Q: A phenylalanine on a surface helix stands out in this largely polar site on phosphoglycerate mutase from Flavobacterium.

The target sequence is: MTHNQPLNATTLFLIRHAEKLDDTKNTTLSAEGFERAEFWKNYFKDTKIDSFYSSGFQRARRTCQPMAFERDQQVNIYKNHQMDLKKIIEKKKGKTLLIVGHSNRIPTFINTLLGQEKYPEITEPEFGNLYIIKEIDGEISSQLIVPKKEENASV

The starting minibinder is: MLSKEEKEELKKILKFEFMNYLDEIWEENYDEDKEDSEEQFKIAKFLTKFQFKYQRLFKKFLKKL

The two are predicted to dock like this:
Amino acid sequence: MTHNQPLNATTLFLIRHAEKLDDTKNTTLSAEGFERAEFWKNYFKDTKIDSFYSSGFQRARRTCQPMAFERDQQVNIYKNHQMDLKKIIEKKKGKTLLIVGHSNRIPTFINTLLGQEKYPEITEPEFGNLYIIKEIDGEISSQLIVPKKEENASV
Amino acid sequence: MLSKEEKEELKKILKFEFMNYLDEIWEENYDEDKEDSEEQFKIAKFLTKFQFKYQRLFKKFLKKL
């Protein structure tokens, strides 16, 4: 697998919403969750992201909000049960998107795209998974990484 | 006149409260239980556009502080 400059690559970054405050229906992020949202902002600081997508839940919106605010970009909403990664790739050729989703949806979205059961269900303590989907000339690849969580000194 | 440190602390407080206010607007207008309905999807699209415009105005205010 060569790493040509991805001039025509379509890239999807998928992450789970960060740690939630409690189990209430539309809970916000915990303190740890807000720290993870800041981690994602810093992790992607040098990455072009053409569009942000989130479910309508507060915890998902707040996970990408620091990035979107910093970049003067809108967070777009998708229908949680109707996300179709194949259609997104077709409509957004050559673009880079960041998608915030839920533990019970992200693996399903990706496995459906791939036509195979590559990724298992995300377990409750897993908030650091980064799924990277790339399409180059009709060929789709997928990768799961867990970027190193960096503890920042307070100011 | 506020010190540099006091201004930065004020900005942190104002951002936090602004984000909480946006979430209150969402909570009052968007029903997550019906997220897949066309009605709620249209509301979500409107709220994201409204939020984006308001966010940009707020950011300009923070720069002047």
């Amino acid at each position: 697998m060569t790493h040509n400059q991805p001039l025509n690559a379509t890239t999807l970054f998928l992450i789970r919403h960060a740690e939630k405050l409690d189990d209430t229906k539309n809970t916000t992020l915990s303190a740890e969750g807000f720290e993870r949202a800041e981690f994602w902002k810093n992790y992607f600081k040098d990455t072009k992201i053409d569009s942000f997508y989130s479910s309508g839940f507060q915890r998902a919106r707040r996970t990408c909000q620091p990035m979107a605010f910093e970049r003067d970009q809108q967070v777009n909403i998708y229908k949680n049960h109707q996300m179709d990664l194949k259609k997104i790739i077709e409509k957004k050729k050559g673009k880079t998107l960041l998608i915030v989703g839920h533990s019970n949806r992200i693996p399903t979205f990706i496995n459906t795209l791939l036509g195979q059961e590559k990724y298992p269900e995300i377990t409750e303590p897993e908030f650091g998974n980064l799924y990277i989907i790339k399409e180059i000339d009709g060929e789709i690849s997928s990768q799961l990484i867990v970027p190193k969580k960096e503890e920042n000194a307070s100011v | 006149m506020l010190s540099k440190e006091e201004k930065e602390e004020l900005k942190k407080i104002l951002k936090f409260e602004f984000m909480n206010y946006l979430d209150e607007i969402w909570e009052e207008n968007y029903d997550e239980d019906k997220e897949d309905s066309e009605e709620q999807f249209k509301i979500a699209k409107f709220l994201t556009k409204f939020q984006f415009k308001y966010q940009r105005l707020f950011k300009k205010f923070l720069k002047k502080l």

How do they meet?

A: Both binder helices touch that phenylalanine, target F69, while their acidic connecting loop reaches target K25, N26, N80 and H81. None of these binders has been made or tested; structures and binding effects alike are predictions.

Q: Binder M19, in helix 1, and Q55, in helix 2, both touch target Q65 and F69. Would M19A+Q55Y be a gain or a loss for binding?

A: A predicted loss. Y55 keeps target F69 but drops the hydrogen bond to Q65, and A19 reaches neither, probably leaving this patch poorly covered.

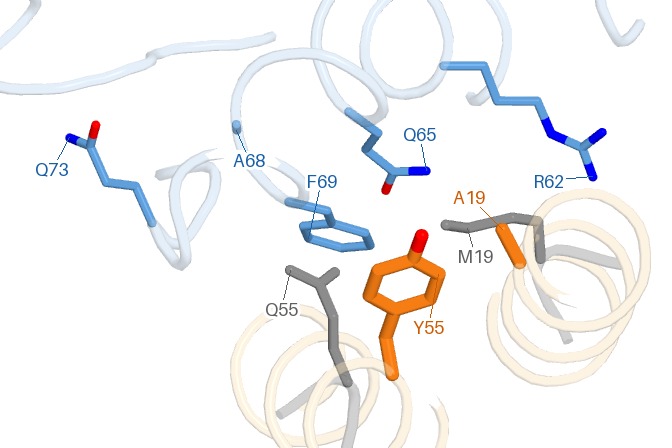
Q55Y+M19A near target Q65 and F69, with old side chains gray, new ones orange and target residues blue. Only one of the repeated predictions is pictured each time, with dashes for its possible hydrogen bonds; only those that persist from model to model count as bonds in the text.

Q: Binder T48 touches target Q74, V75 and I77, and Q55 hydrogen-bonds to target Q65. Does T48Y+Q55H weaken the starting design's interaction?

A: Yes, in the model. Y48 reaches the backbone of target S55 and F57, and H55 bonds to target F69 and D72. The binder shifts, perhaps to accommodate the tyrosine, and helix 1 loses some contacts.

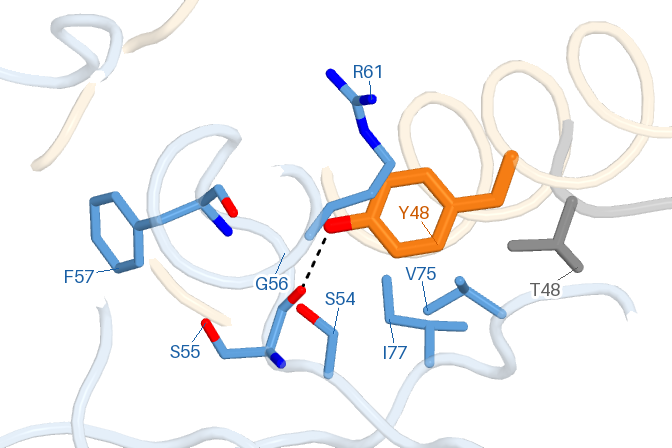
T48Y near target S55, F57, R61, V75 and I77.

Q: Binder Y30 touches target G56, S37 grazes target K79, E38 pairs with that lysine, and Q51 bonds to target Q65. Should I expect Y30F+S37T+E38D+Q51R to leave binding intact, or change it?

A: Expect it to stay intact. R51 touches target Q65 without the hydrogen bond, and the other replacements keep their contacts, probably because they are conservative. The start remains the working design.

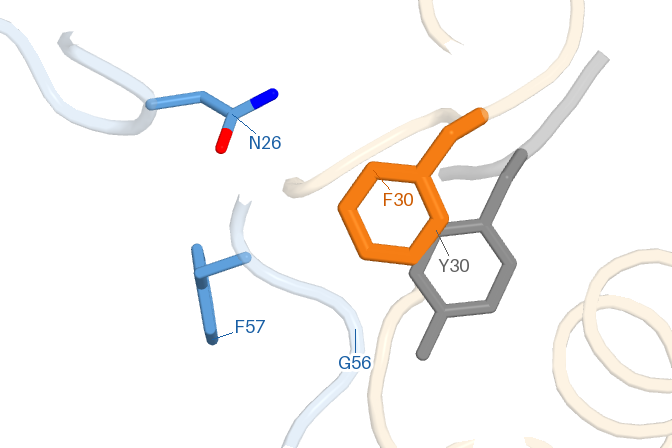
Y30F near target N26, G56 and F57.

Q: In helix 2, F41 lies against target Y78 and K79, and K59 meets target F69, E70 and D72. Does the F41H+K59R mutant hold on as well as before?

A: Yes, and even better by prediction, so it becomes the working design. Both positions keep their partners, leaving the gain without a clear explanation, though binder F18 now reaches target F69.

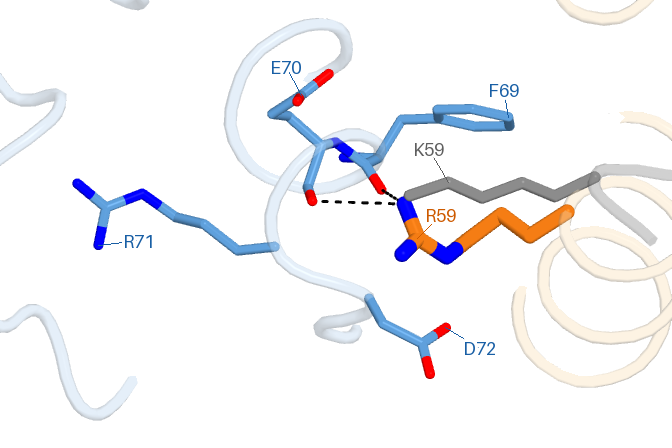
K59R near target F69, E70, R71 and D72.

Q: Binder F16 touches target F34, loop residue E35 meets target F57, N80 and H81, and T48 and F52 line the target's D72 to I77 stretch. Would F16E+E35P+T48S+F52L be a gain or a loss?

A: A large predicted loss. S48 and L52 stay in contact, but E16 and P35 lose their partners. Proline may also distort the loop, though no single replacement can be blamed.

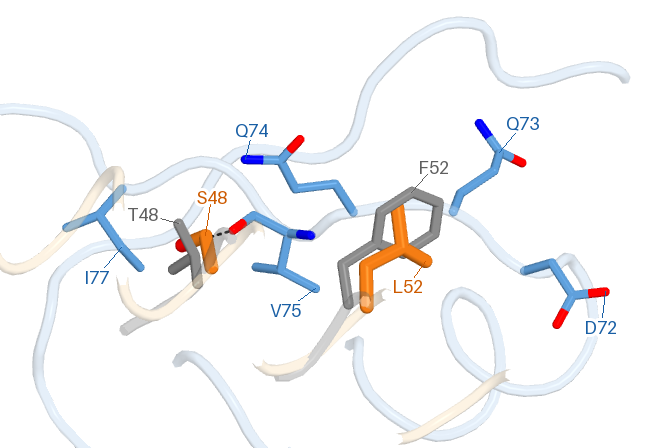
F52L+T48S near target D72, Q73, Q74, V75 and I77.

Q: Binder E27, in helix 1, has no steady partner, while E38 forms a salt bridge with target K79. Does E27I+E38N weaken the interaction?

A: Yes, the computed interaction weakens. I27 only brushes target Q58, and N38 hydrogen-bonds to target K79, plausibly a poor substitute for a charge pair.

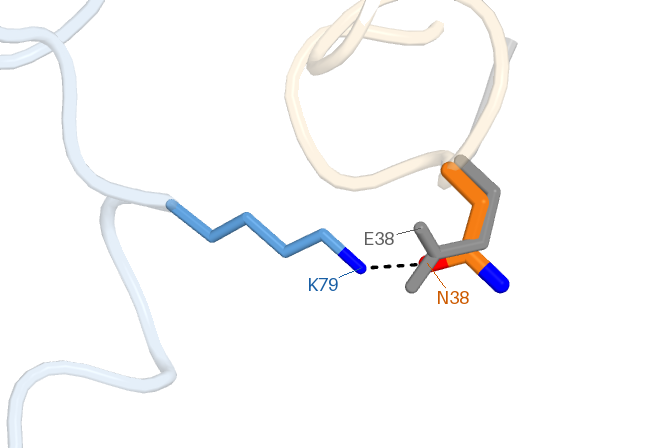
E38N beside target K79.

Q: With binder F16 against target F34, and E35 against target F57, N80 and H81, should I expect F16V+E35Q to change binding?

A: Predicted binding stays intact, and the mutant is not kept. V16 leaves the target, while Q35 touches target F57 and bonds to the G56 backbone. The contact with target F34 therefore seems dispensable.

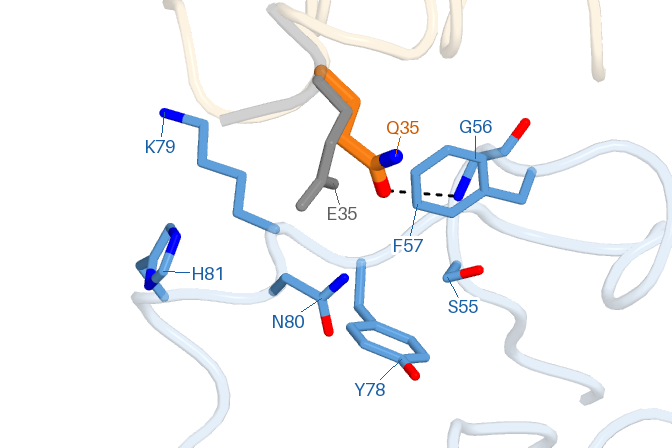
E35Q near target G56, F57, N80 and H81.

Q: Binder M19 rests on target Q65 and F69, and R59 meets target F69, E70 and D72. Does M19F+R59K hold on as well?

A: Yes, and better in the model, making it the working design. Both positions retain their partners. Since K59 merely restores the starting residue, an aromatic ring against target F69 is the likelier, though unproven, cause.

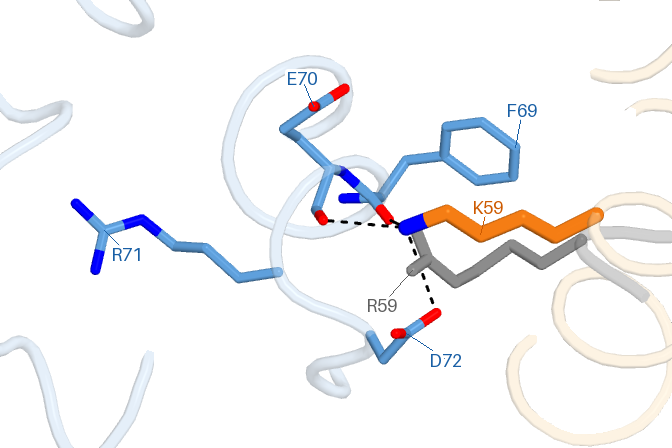
R59K near target F69, E70, R71 and D72.

Q: Binder E27 grazes target N26, and E35 now leans on target N80. Would E27D+E35F be a gain or a loss?

A: A computed loss. D27 hydrogen-bonds to target N26, but F35 only skims target N80 and H81, and binder D36 loses its bond to that histidine. A bulky nonpolar ring may suit this polar patch poorly.

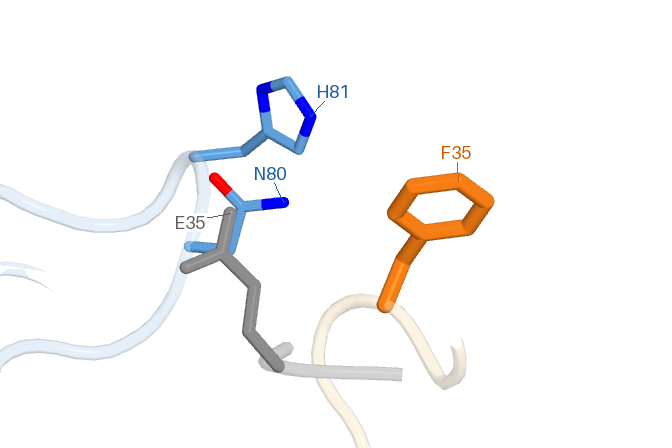
E35F near target N80 and H81, with the old binder laid onto the new pose.

Q: Binder F18 currently lacks a steady contact, and F58 touches target F69. Does F18L+F58V weaken the interaction?

A: Yes, greatly, by prediction. L18 scarcely reaches target F69, and V58 loses it. Shrinking both rings together may loosen the packing of the binder's helices around that residue.

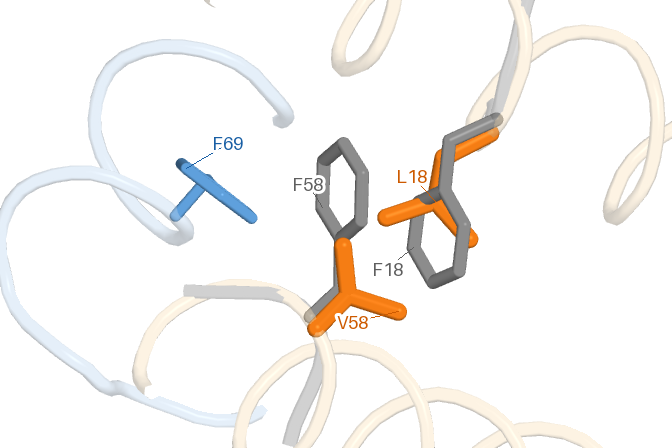
F58V+F18L beside target F69.

Q: Binder E17 has no stable partner, and E27 only grazes target N26. Should I expect E17M+E27A to leave binding intact?

A: Yes, expect it intact; the working design stands. M17 makes no steady contact and A27 still grazes target N26, so neither glutamate seems to contribute much.

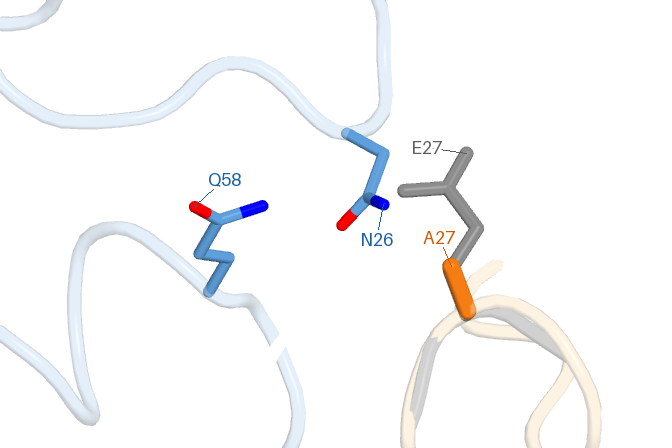
E27A near target N26 and Q58.

Q: Binder F19 covers target Q65 and F69, and loop residue D33 pairs with target K25. Does F19N+D33R hold on as well?

A: No, its predicted hold is far weaker. N19 bonds to target Q65 but abandons F69, and R33 puts a positive charge near target K25 in place of the salt bridge. Either could be costly.

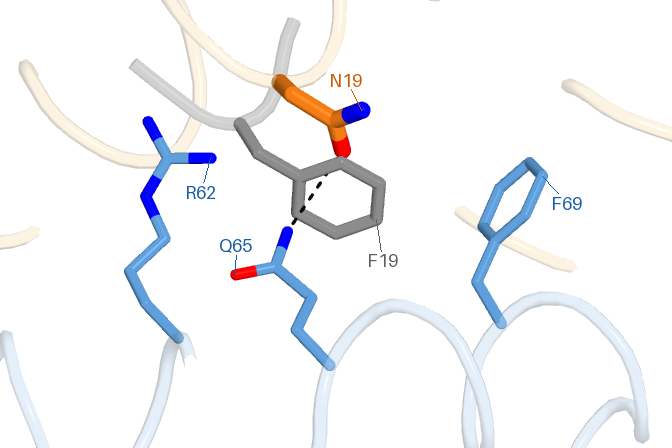
F19N near target R62, Q65 and F69.

Q: Along helix 1, F19 touches target Q65 and F69, and W26 touches target R61 and I77. Would F19Q+W26Y be a gain or a loss?

A: A large modelled loss. Q19 keeps only target Q65, while Y26 gains a bond to the target's G56 backbone but loses I77. Both give up nonpolar packing, which new polar contacts apparently cannot repay.

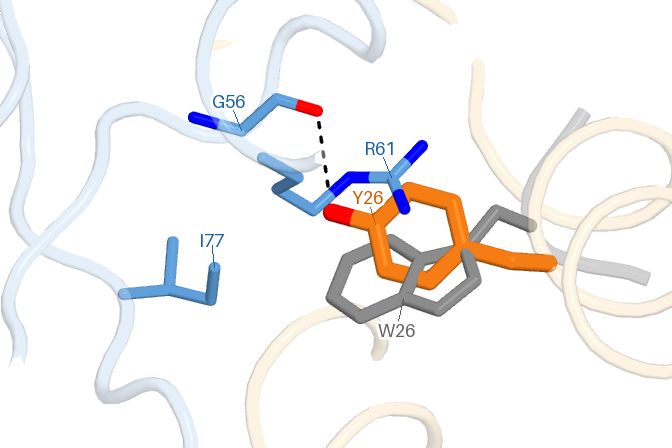
W26Y near target G56, R61 and I77.

Q: Binder E35 meets target N80, and F58 meets target F69. Does E35S+F58V weaken the interaction?

A: No, the predicted interaction is essentially unaffected, and neither replacement is kept. S35 bonds to the target's N80 backbone, and binder V58 and F18 both touch target F69. The earlier F18L+F58V loss may thus reflect F18L, or removing both rings.

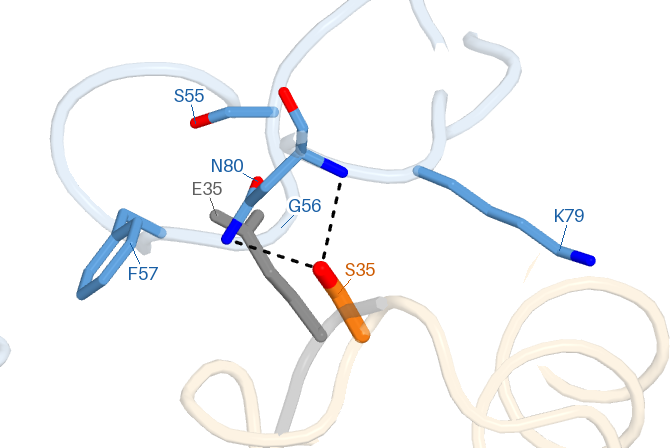
E35S near target F57, K79 and N80.

Q: Binder E27 grazes target N26, T48 touches target Q74 and I77, F52 lies along target D72 to Q74, and K59 pairs with target D72. Should I expect E27A+T48A+F52Y+K59R to change binding?

A: Expect a change for the better; this becomes the working design. Y52 adds a hydrogen bond to the target's D72 backbone, A27 settles against target N26, and binder D31 and E32 gain polar contacts. Together these may outweigh A48's faint contact and the salt bridge missing from R59.

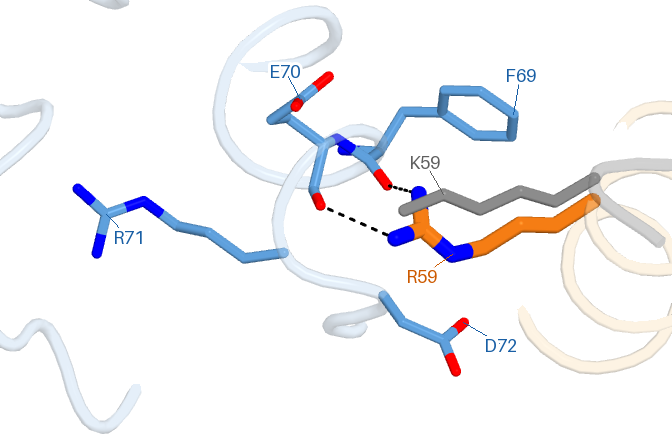
K59R with target F69, E70, R71 and D72.

Q: Binder N20 bonds to target R62, and E32 to the backbone of target N26 and Q58. Does N20D+E32S hold on as well?

A: No, less well in the model. D20 gains a salt bridge to target R62, but S32 loses the backbone bonds, and binder D31 parts from target K25. Serine is probably too short to anchor the loop.

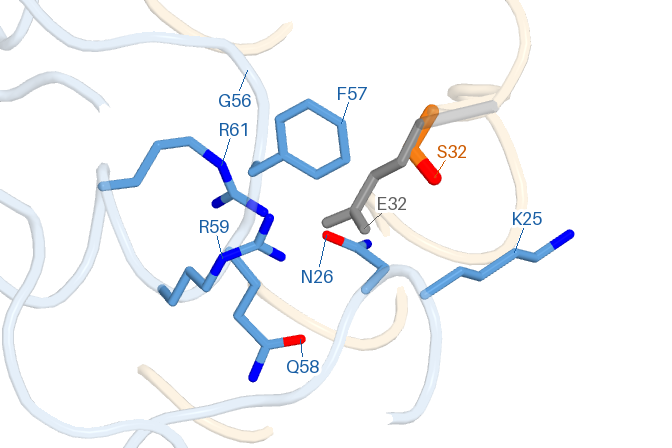
E32S near target K25, N26, F57 and Q58.

Q: Binder D23 pairs with target R61 and R62, and E38 with target K79; H41 touches target Y78 and K79, and A48 skims target Q74, V75 and I77. Would D23H+E38Y+H41W+A48S be a gain or a loss?

A: A predicted loss. H23, W41 and S48 all form hydrogen bonds, but the salt bridges from binder positions 23 and 38 vanish, probably a poor trade on this basic surface.

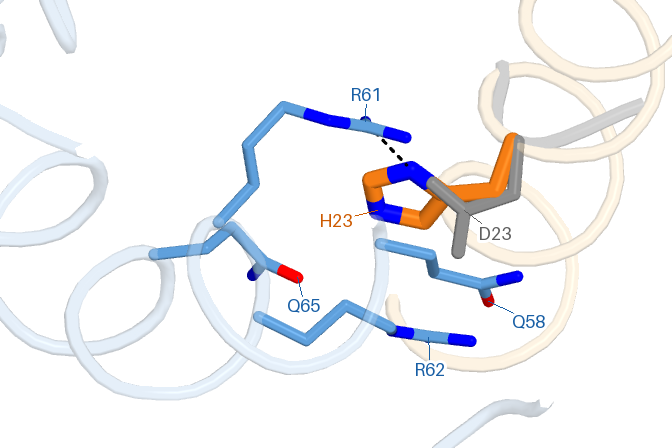
D23H near target Q58, R61, R62 and Q65.

Q: Binder L22 and K45, one in each helix, make no steady target contact. Does L22M+K45E weaken the interaction?

A: No, computed binding is essentially unaffected, presumably because the new side chains also stay clear of the target. The working design stands.

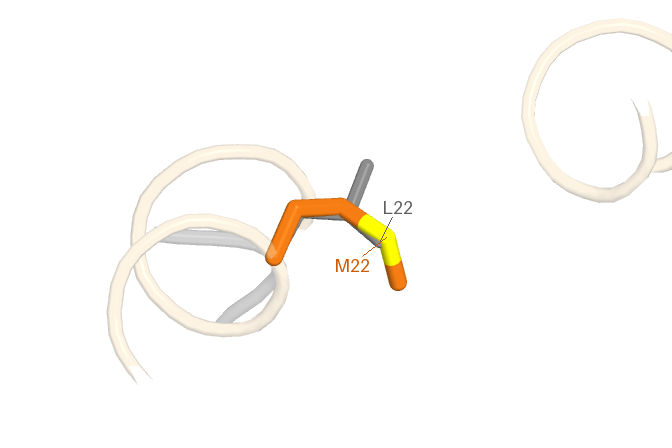
L22M, with no target residue close enough to be drawn.

Q: Which design comes out best overall?

A: The one carrying M19F+E27A+F41H+T48A+F52Y+K59R, predicted to bind far better than the start, with a confidently modelled interface.

Its sequence is: MLSKEEKEELKKILKFEFFNYLDEIWAENYDEDKEDSEEQHKIAKFLAKFQYKYQRLFRKFLKKL

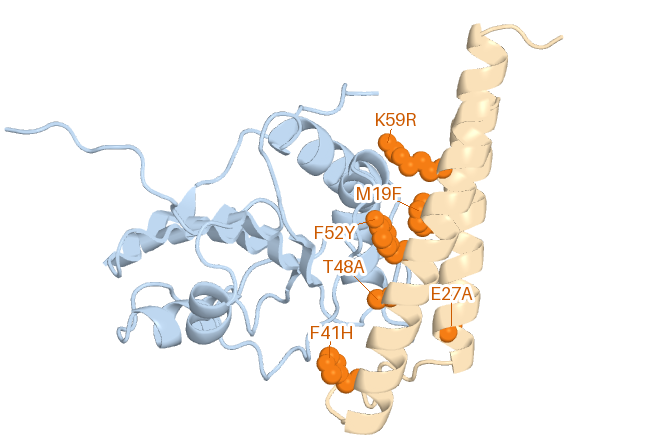
The final complex, with the target pale blue, the binder pale orange and side chains that differ from the start as orange spheres.

Q: What does this target want from a binder?

A: The predictions favor nonpolar cover for target F69, with phenylalanine at binder position 19 and probably 18, and lysine or arginine at 59. They also favor W26 against target R61 and I77, Y52 along target D72 to Q74, and a small residue such as alanine at 48.

Elsewhere they favor acids: binder D23 for target R61 and R62, D31 and D33 for target K25, either acid at 38 for target K79, and E32 reaching the target's backbone.

Because replacements come in groups, these individual preferences are inferences. The predictions argue against small or polar residues at binder position 19, tyrosine at 48, proline or phenylalanine at 35, shrinking 18 and 58 together, and giving up the acids that face the target's positive charges.